The target is holo-[acyl-carrier-protein] synthase.

Target sequence: MIVAVGHDLIEIARIRRMLEREGVRAERLFTATELAYAGRYRDPAPSLAARFAAKEAFQKVWLRPHGWRDVWVERERTPDGPFPYAAPMLGFAPAIAGEMHERGWVAHLTLTHTREHASAVVILEHLEQRAAP

Starting binder sequence: SEEEADELYMRLLDYILEKGEPSGSGLRYFKAPDGSDDIIFDAVDEKGNTYNYNEEQVRKILQ

Folding the sequences together gives this model.
Amino acid sequence: MIVAVGHDLIEIARIRRMLEREGVRAERLFTATELAYAGRYRDPAPSLAARFAAKEAFQKVWLRPHGWRDVWVERERTPDGPFPYAAPMLGFAPAIAGEMHERGWVAHLTLTHTREHASAVVILEHLEQRAAP
Amino acid sequence: SEEEADELYMRLLDYILEKGEPSGSGLRYFKAPDGSDDIIFDAVDEKGNTYNYNEEQVRKILQ
Repeated sequence: MIVAVGHDLIEIARIRRMLEREGVRAERLFTATELAYAGRYRDPAPSLAARFAAKEAFQKVWLRPHGWRDVWVERERTPDGPFPYAAPMLGFAPAIAGEMHERGWVAHLTLTHTREHASAVVILEHLEQRAAP
Repeated sequence: SEEEADELYMRLLDYILEKGEPSGSGLRYFKAPDGSDDIIFDAVDEKGNTYNYNEEQVRKILQ
């Protein structure tokens, strides 16, 4: 059963300008894993904007306050498969992961970007209907 | 409006990331649960404490 759906759309240029301001540190928004992935590209801004959109989309479905680095995007390499990377997935800090497990919830993620915009959709799903025992 | 709330959110995010204040590990907004059209902003500090602001309070922070 779908619990909630969150969507976010962001201008890549807005994220780029934010990260270029003096005193701003990208590690306040992004995990080391996310920064390393984005750094593989000549222009990391589209990838970072998509990851920001994913965090924002998750905030729209999650009721508890949390930090930006408590939710992140993961992509495993698949060098032997038909695609170079697995589909993007959300990772969670232990408190969020624990509560999702207790509730029987999973999160699904899709993200994309153009030259100008990045977008993410997050779907919270209840894996099984909890019937009274 | 939601469009105005999104713009205010992005301005506040820019401020937090630049200044480190209010303490900035996370930020979100939502409609007040009381059935009004009011928008509530939740800022999260590094210890996980939350601080709620209405639009007027956010605008004062950004002045």

Every structure and every verdict on binding here comes from computation, not experiment.

The first step puts lysine in place of Leu13, in the binder's first helix, and underperforms the starting design in silico. Neither version docks convincingly, so contacts cannot explain the difference. The starting design remains the baseline.

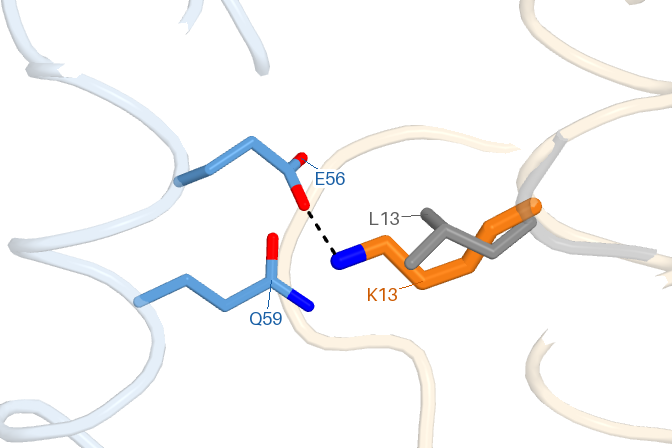
Lysine (orange) in place of Leu13 (gray), with target Glu56 and Gln59 (blue) and the old binder laid onto the new pose. Only one of the repeated predictions is pictured each time, with dashes for its possible hydrogen bonds; the text goes by what most predictions agree on, which may be fewer bonds.

Valine in place of Ser25, in the binder's first strand, performs on a par with the baseline. Exchanging a hydroxyl for a branched nonpolar side chain leaves the binder's placement uncertain, and serine stays.

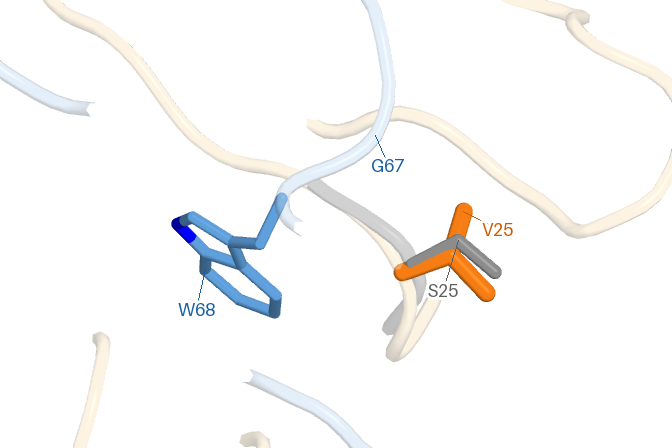
Valine in place of Ser25, with target Gly67 and Trp68.

With isoleucine in place of Gly24, a loop residue, the binder outperforms the baseline in silico. It now adopts a well-defined pose, in which the Ile24 backbone hydrogen-bonds to target Arg28. Because this is a main-chain contact, the benefit may come from restraining a flexible glycine loop. The substitution is carried forward.

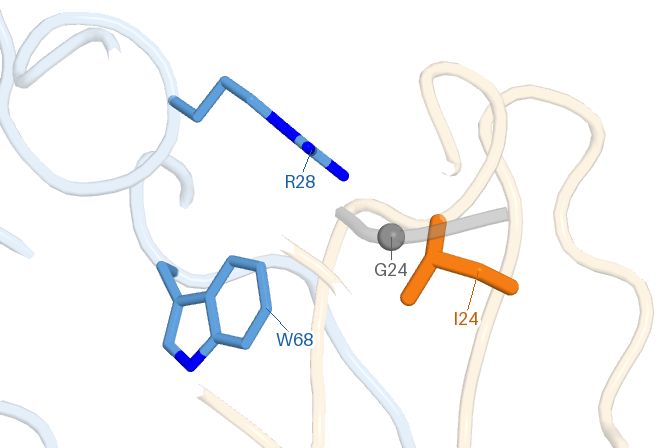
Isoleucine in place of Gly24, with target Arg28 and Trp68.

Tyrosine in place of Ile16, in the first helix, underperforms this new baseline. Either side chain only grazes target Arg28, but other contacts shift. The backbones of binder Glu21 and Leu27 lose hydrogen bonds to target Arg28 and Gln59, and binder Val44 moves from target His66 to Pro65. Added packing against target Trp68 and Leu63 apparently fails to compensate.

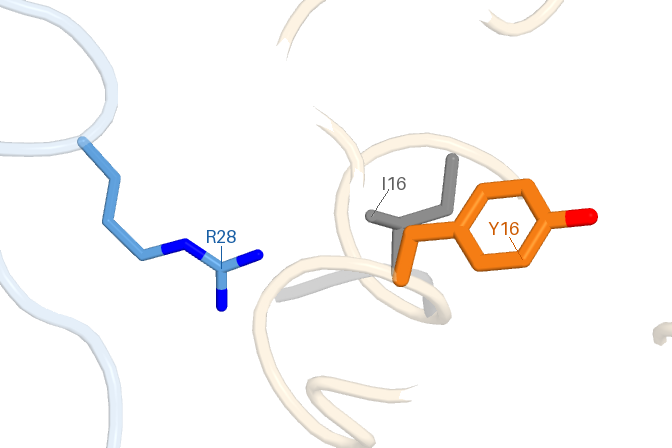
Tyrosine in place of Ile16, with target Arg28.

Lysine in place of Glu18, on the same helix, leaves predicted performance about level. A salt bridge with target Arg21 becomes a close pairing of positive charges, so the contacts do not explain the absence of a penalty. The baseline keeps glutamate.

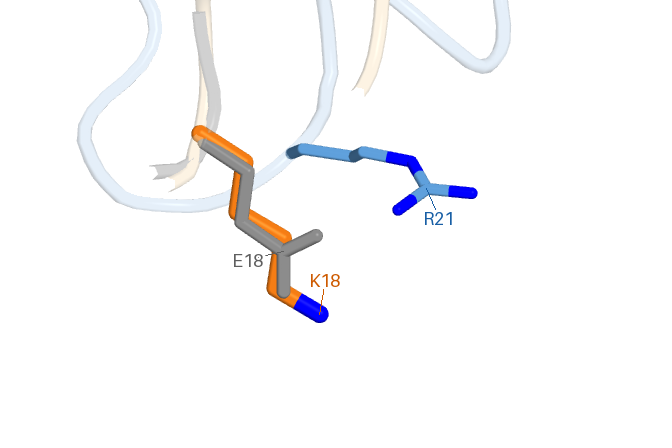
Lysine in place of Glu18, with target Arg21.

The next step, alanine in place of Met10, underperforms in silico. Methionine extends from the helix to lie against target Ile10, Arg14 and Phe52, whereas alanine offers only a backbone hydrogen bond to Arg14. Binder Glu7 also loses its salt bridge to that arginine. A methyl group is probably too small to cover this largely nonpolar patch.

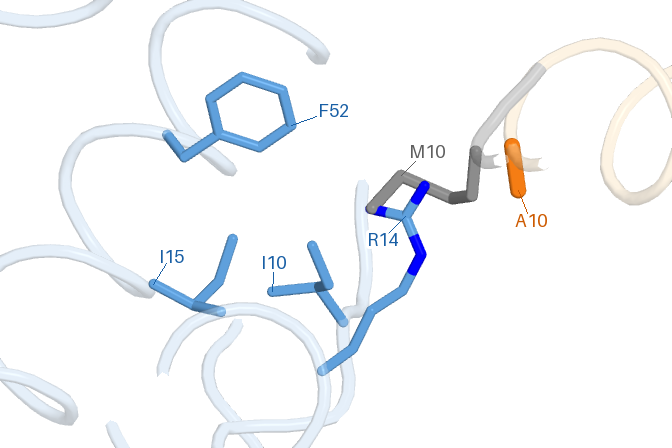
Alanine in place of Met10, with target Ile10, Arg14, Ile15 and Phe52.

Valine in place of Met10 also underperforms the baseline. It rests against target Arg14 but misses Ile10 and Phe52, and binder Glu7 and Tyr9 lose their polar links to target Arg14 and Trp68. Together with the alanine result, this suggests that the position needs reach as well as hydrophobicity. Methionine is retained.

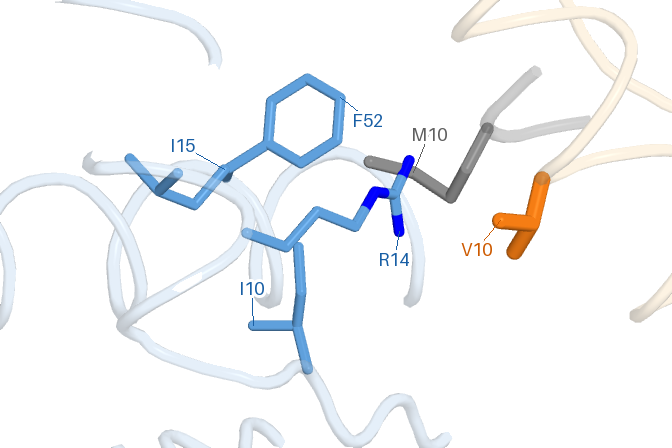
Valine in place of Met10, with target Ile10, Arg14, Ile15 and Phe52.

In the binder's second strand, tyrosine in place of Asp42 roughly matches the baseline. The tyrosine settles against target Pro65, which aspartate hardly reaches, and binder Val44 meets that proline too. Binder Asp6 also ceases to crowd the like-charged target Asp8. These seemingly helpful changes bring no clear computed gain, and the substitution is set aside.

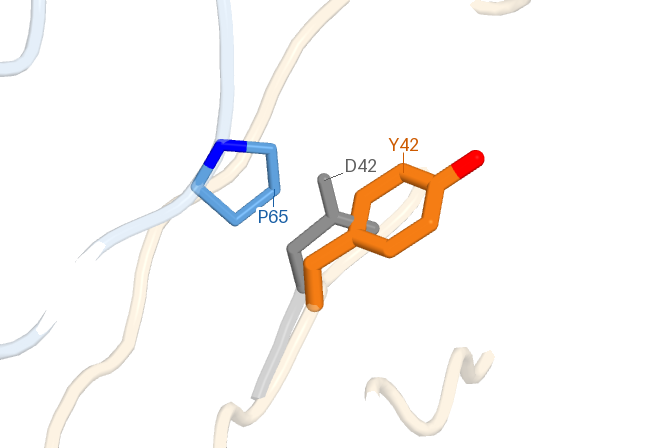
Tyrosine in place of Asp42, with target Pro65.

Serine in place of Thr50, in the third strand, makes little difference in silico. Losing the methyl group loosens contact with target Pro65, but binder Val44 gains packing there and may compensate. Threonine stays in the baseline.

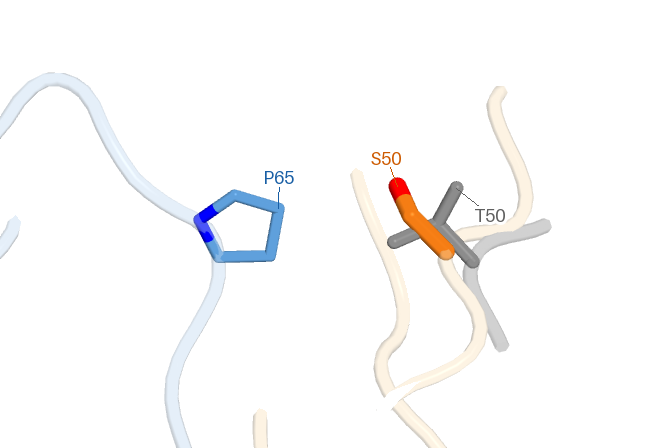
Serine in place of Thr50, with target Pro65.

Tyrosine in place of Leu27, in the first strand, underperforms by a wide margin. Leucine sits against target Trp68 while its backbone hydrogen-bonds to target Gln59. With tyrosine, the binder can no longer be placed reliably, perhaps because the larger, rigid ring does not fit beside the tryptophan.

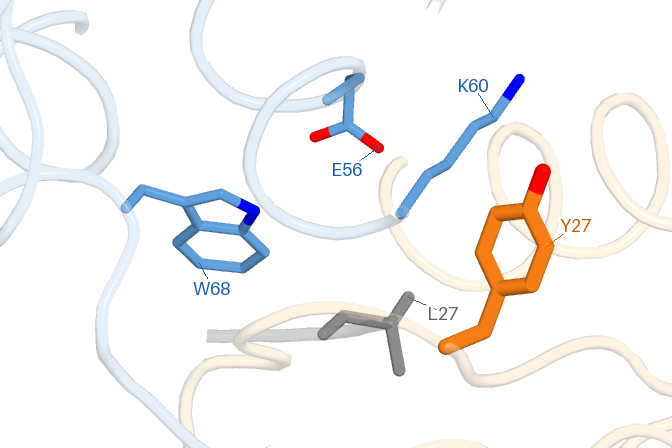
Tyrosine in place of Leu27, with the variant laid onto the earlier pose beside target Glu56, Lys60 and Trp68.

A binder with asparagine in place of Glu7 performs much like the baseline. The salt bridge from this helix position to target Arg14 gives way to side-chain and backbone hydrogen bonds with the same residue, while binder Leu27 loses its bond to target Gln59. A neutral polar partner seems adequate here, though it is not adopted.

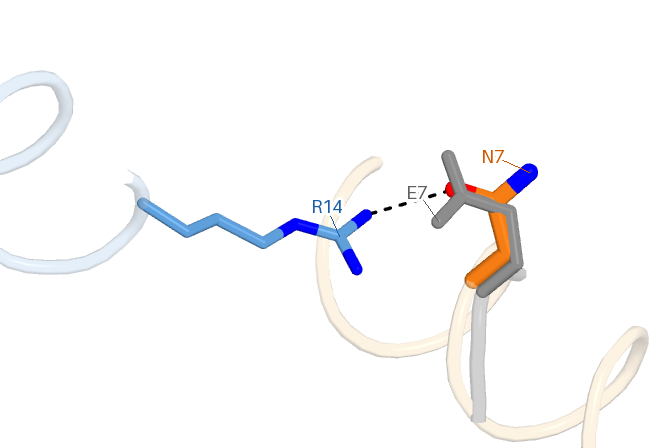
Asparagine in place of Glu7, with target Arg14.

Alanine in place of Leu17 severely underperforms in silico. The helix's leucine nestles among target Met18, Val24, Arg28 and Leu29, and without it no dependable complex is predicted. The truncation likely removes a central hydrophobic anchor.

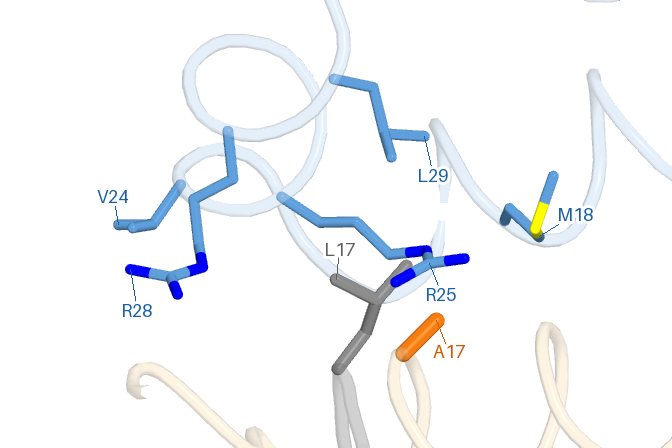
Alanine in place of Leu17, with target Met18, Val24, Arg25, Arg28 and Leu29.

Tyrosine in place of Leu17 underperforms as well, again leaving the docking uncertain. Since both a smaller side chain and a larger, more polar one fare worse, the target pocket around Met18 and Leu29 appears to suit leucine's size and shape. Leucine is kept.

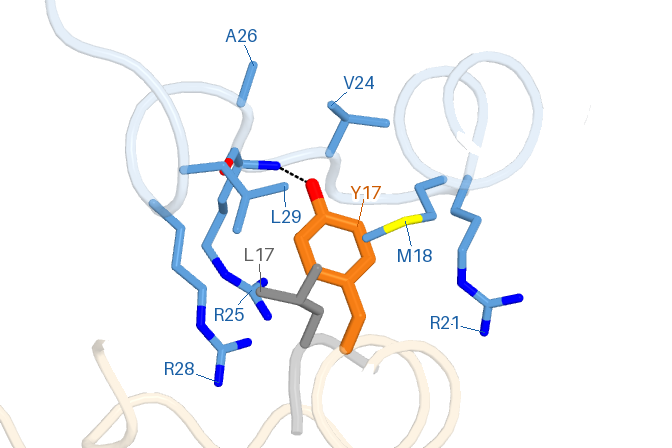
Tyrosine in place of Leu17, with target residues including Met18, Val24, Arg28 and Leu29.

Near the start of the first helix, arginine in place of Asp6 outperforms the baseline in silico. Aspartate holds a negative charge close to target Asp8, whereas arginine forms a salt bridge with it and hydrogen-bonds to the backbone of target Leu9. Binder Met10 and Leu17 also gain contacts with target Arg14 and Trp68, respectively. Turning repulsion into attraction plausibly outweighs the costs: the arginine lies near positive target Lys60, binder Glu7 loses its salt bridge, and binder Tyr9 loses its bond to target Trp68. Arg6 joins Ile24 in the baseline.

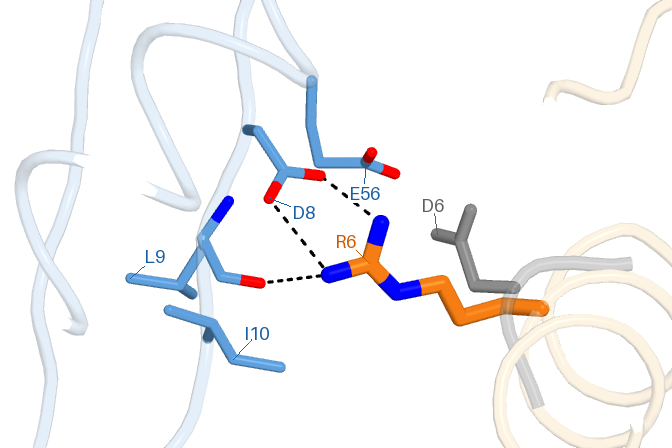
Arginine in place of Asp6, with target Asp8, Leu9, Ile10 and Glu56.

With tryptophan in place of Leu27, the design greatly underperforms the updated baseline. Leucine's packing against target Trp68 gives way to an ill-defined complex. As with tyrosine, a bulky aromatic side chain seems more than this site can accommodate.

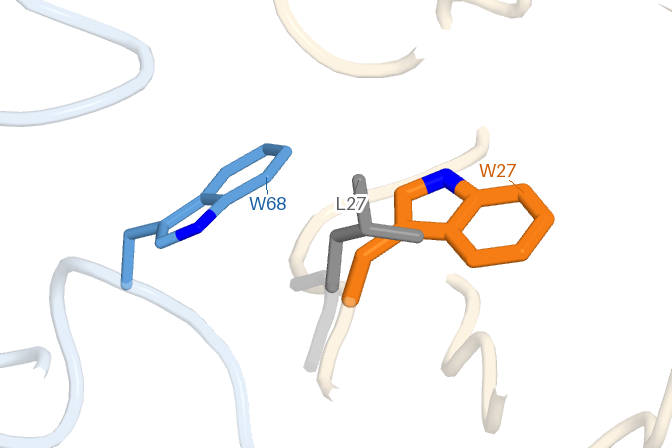
Tryptophan in place of Leu27, with target Trp68.

Histidine in place of Glu18 is about even with the baseline. It trades a salt bridge with target Arg21 for packing on that residue and a hydrogen bond to the backbone of target Glu22. Meanwhile, binder Asp14 switches its salt bridge from target Arg14 to Arg21, and binder Glu7 pairs with Arg14 again. These exchanges may cancel out, and glutamate stays.

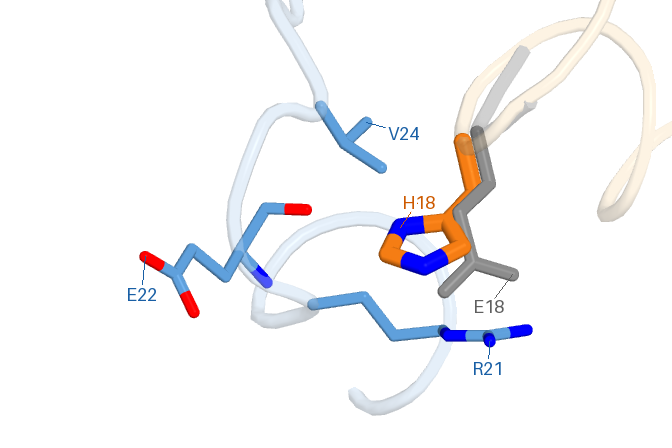
Histidine in place of Glu18, with target Arg21, Glu22 and Val24.

Proline in place of Val44, in the second strand, underperforms sharply in silico. Valine leans on target His66, but the proline variant finds no credible pose. Proline lacks an amide hydrogen and constrains the backbone, so it may disrupt the strand itself.

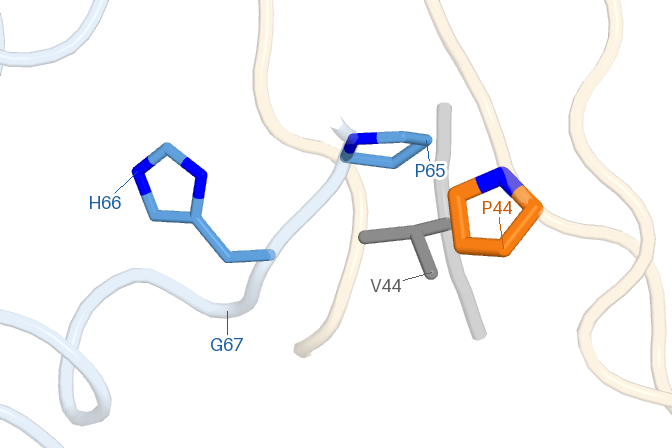
Proline in place of Val44, with target Pro65, His66 and Gly67.

Glutamate in place of Asp14, in the first helix, outperforms the baseline. Aspartate forms a salt bridge with target Arg14 alone, while glutamate pairs with both Arg14 and Arg21 and lies against target Met18. The extra methylene presumably supplies the reach. Binder Glu7 regains its bridge to target Arg14 as binder Met10 loses its backbone bond there. The baseline takes on Glu14.

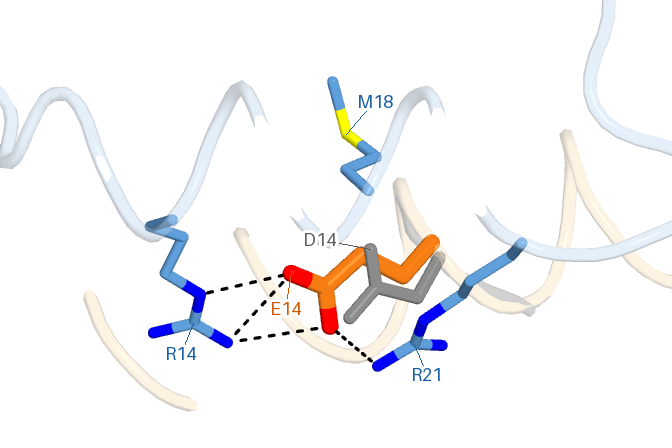
Glutamate in place of Asp14, with target Arg14, Met18 and Arg21.

Aspartate in place of Glu21, in the loop after that helix, outperforms the baseline in silico and is retained. Both residues hydrogen-bond to target Arg28 through the backbone, so the contact changes lie elsewhere. Binder Leu17 adds a backbone bond to that arginine, and binder Glu18 adds packing against target Arg21. The shorter side chain may help the helix end settle onto the target.

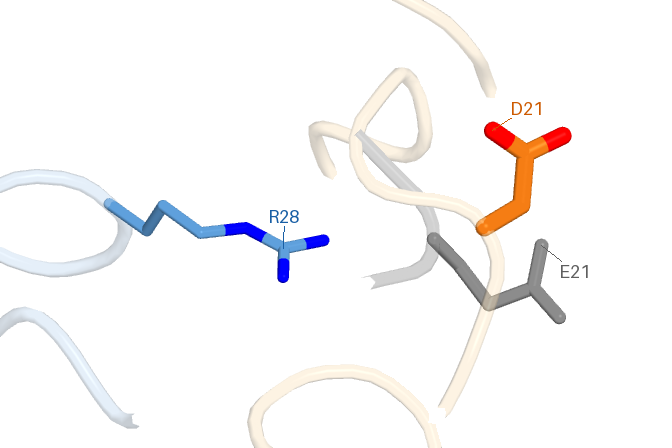
Aspartate in place of Glu21, with target Arg28.

The best design overall combines Arg6, Glu14, Asp21 and Ile24. It far outperforms the starting binder in silico, and its interface is predicted with confidence.

Final binder sequence: SEEEARELYMRLLEYILEKGDPSISGLRYFKAPDGSDDIIFDAVDEKGNTYNYNEEQVRKILQ

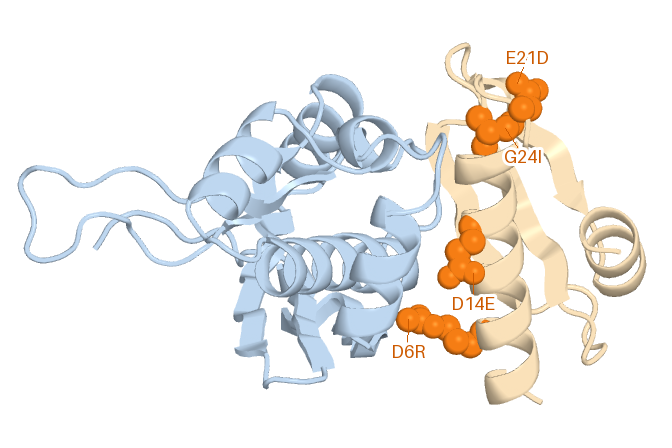
The final complex, with the target in pale blue, the binder in pale orange and side chains that differ from the start as orange spheres.

Against this target, the predictions favor a helix with well-fitted hydrophobic side chains: a long Met10 reaching target Ile10 and Phe52, Leu13 against target Met18, Phe52 and Trp68, and Leu17 among target Met18, Val24 and Leu29. Complementary charges belong around that core, with a positive residue at binder position 6 facing target Asp8 and a long acidic one at position 14 spanning target Arg14 and Arg21. Binder Tyr9 adds hydrogen bonds to target Glu56 and Gln59.

Beyond the helix, the models prefer Asp21 and Ile24 in the loop that presents its backbone to target Arg28. On the strands, they favor aliphatic Leu27 against target Trp68 and Val44 against target Pro65 and His66. Binder positions 7, 18, 42 and 50 tolerate the substitutions tried. The predictions argue against short side chains at binder positions 10 and 17, lysine at 13, tyrosine at 16 or 17, large aromatics at 27 and proline at 44.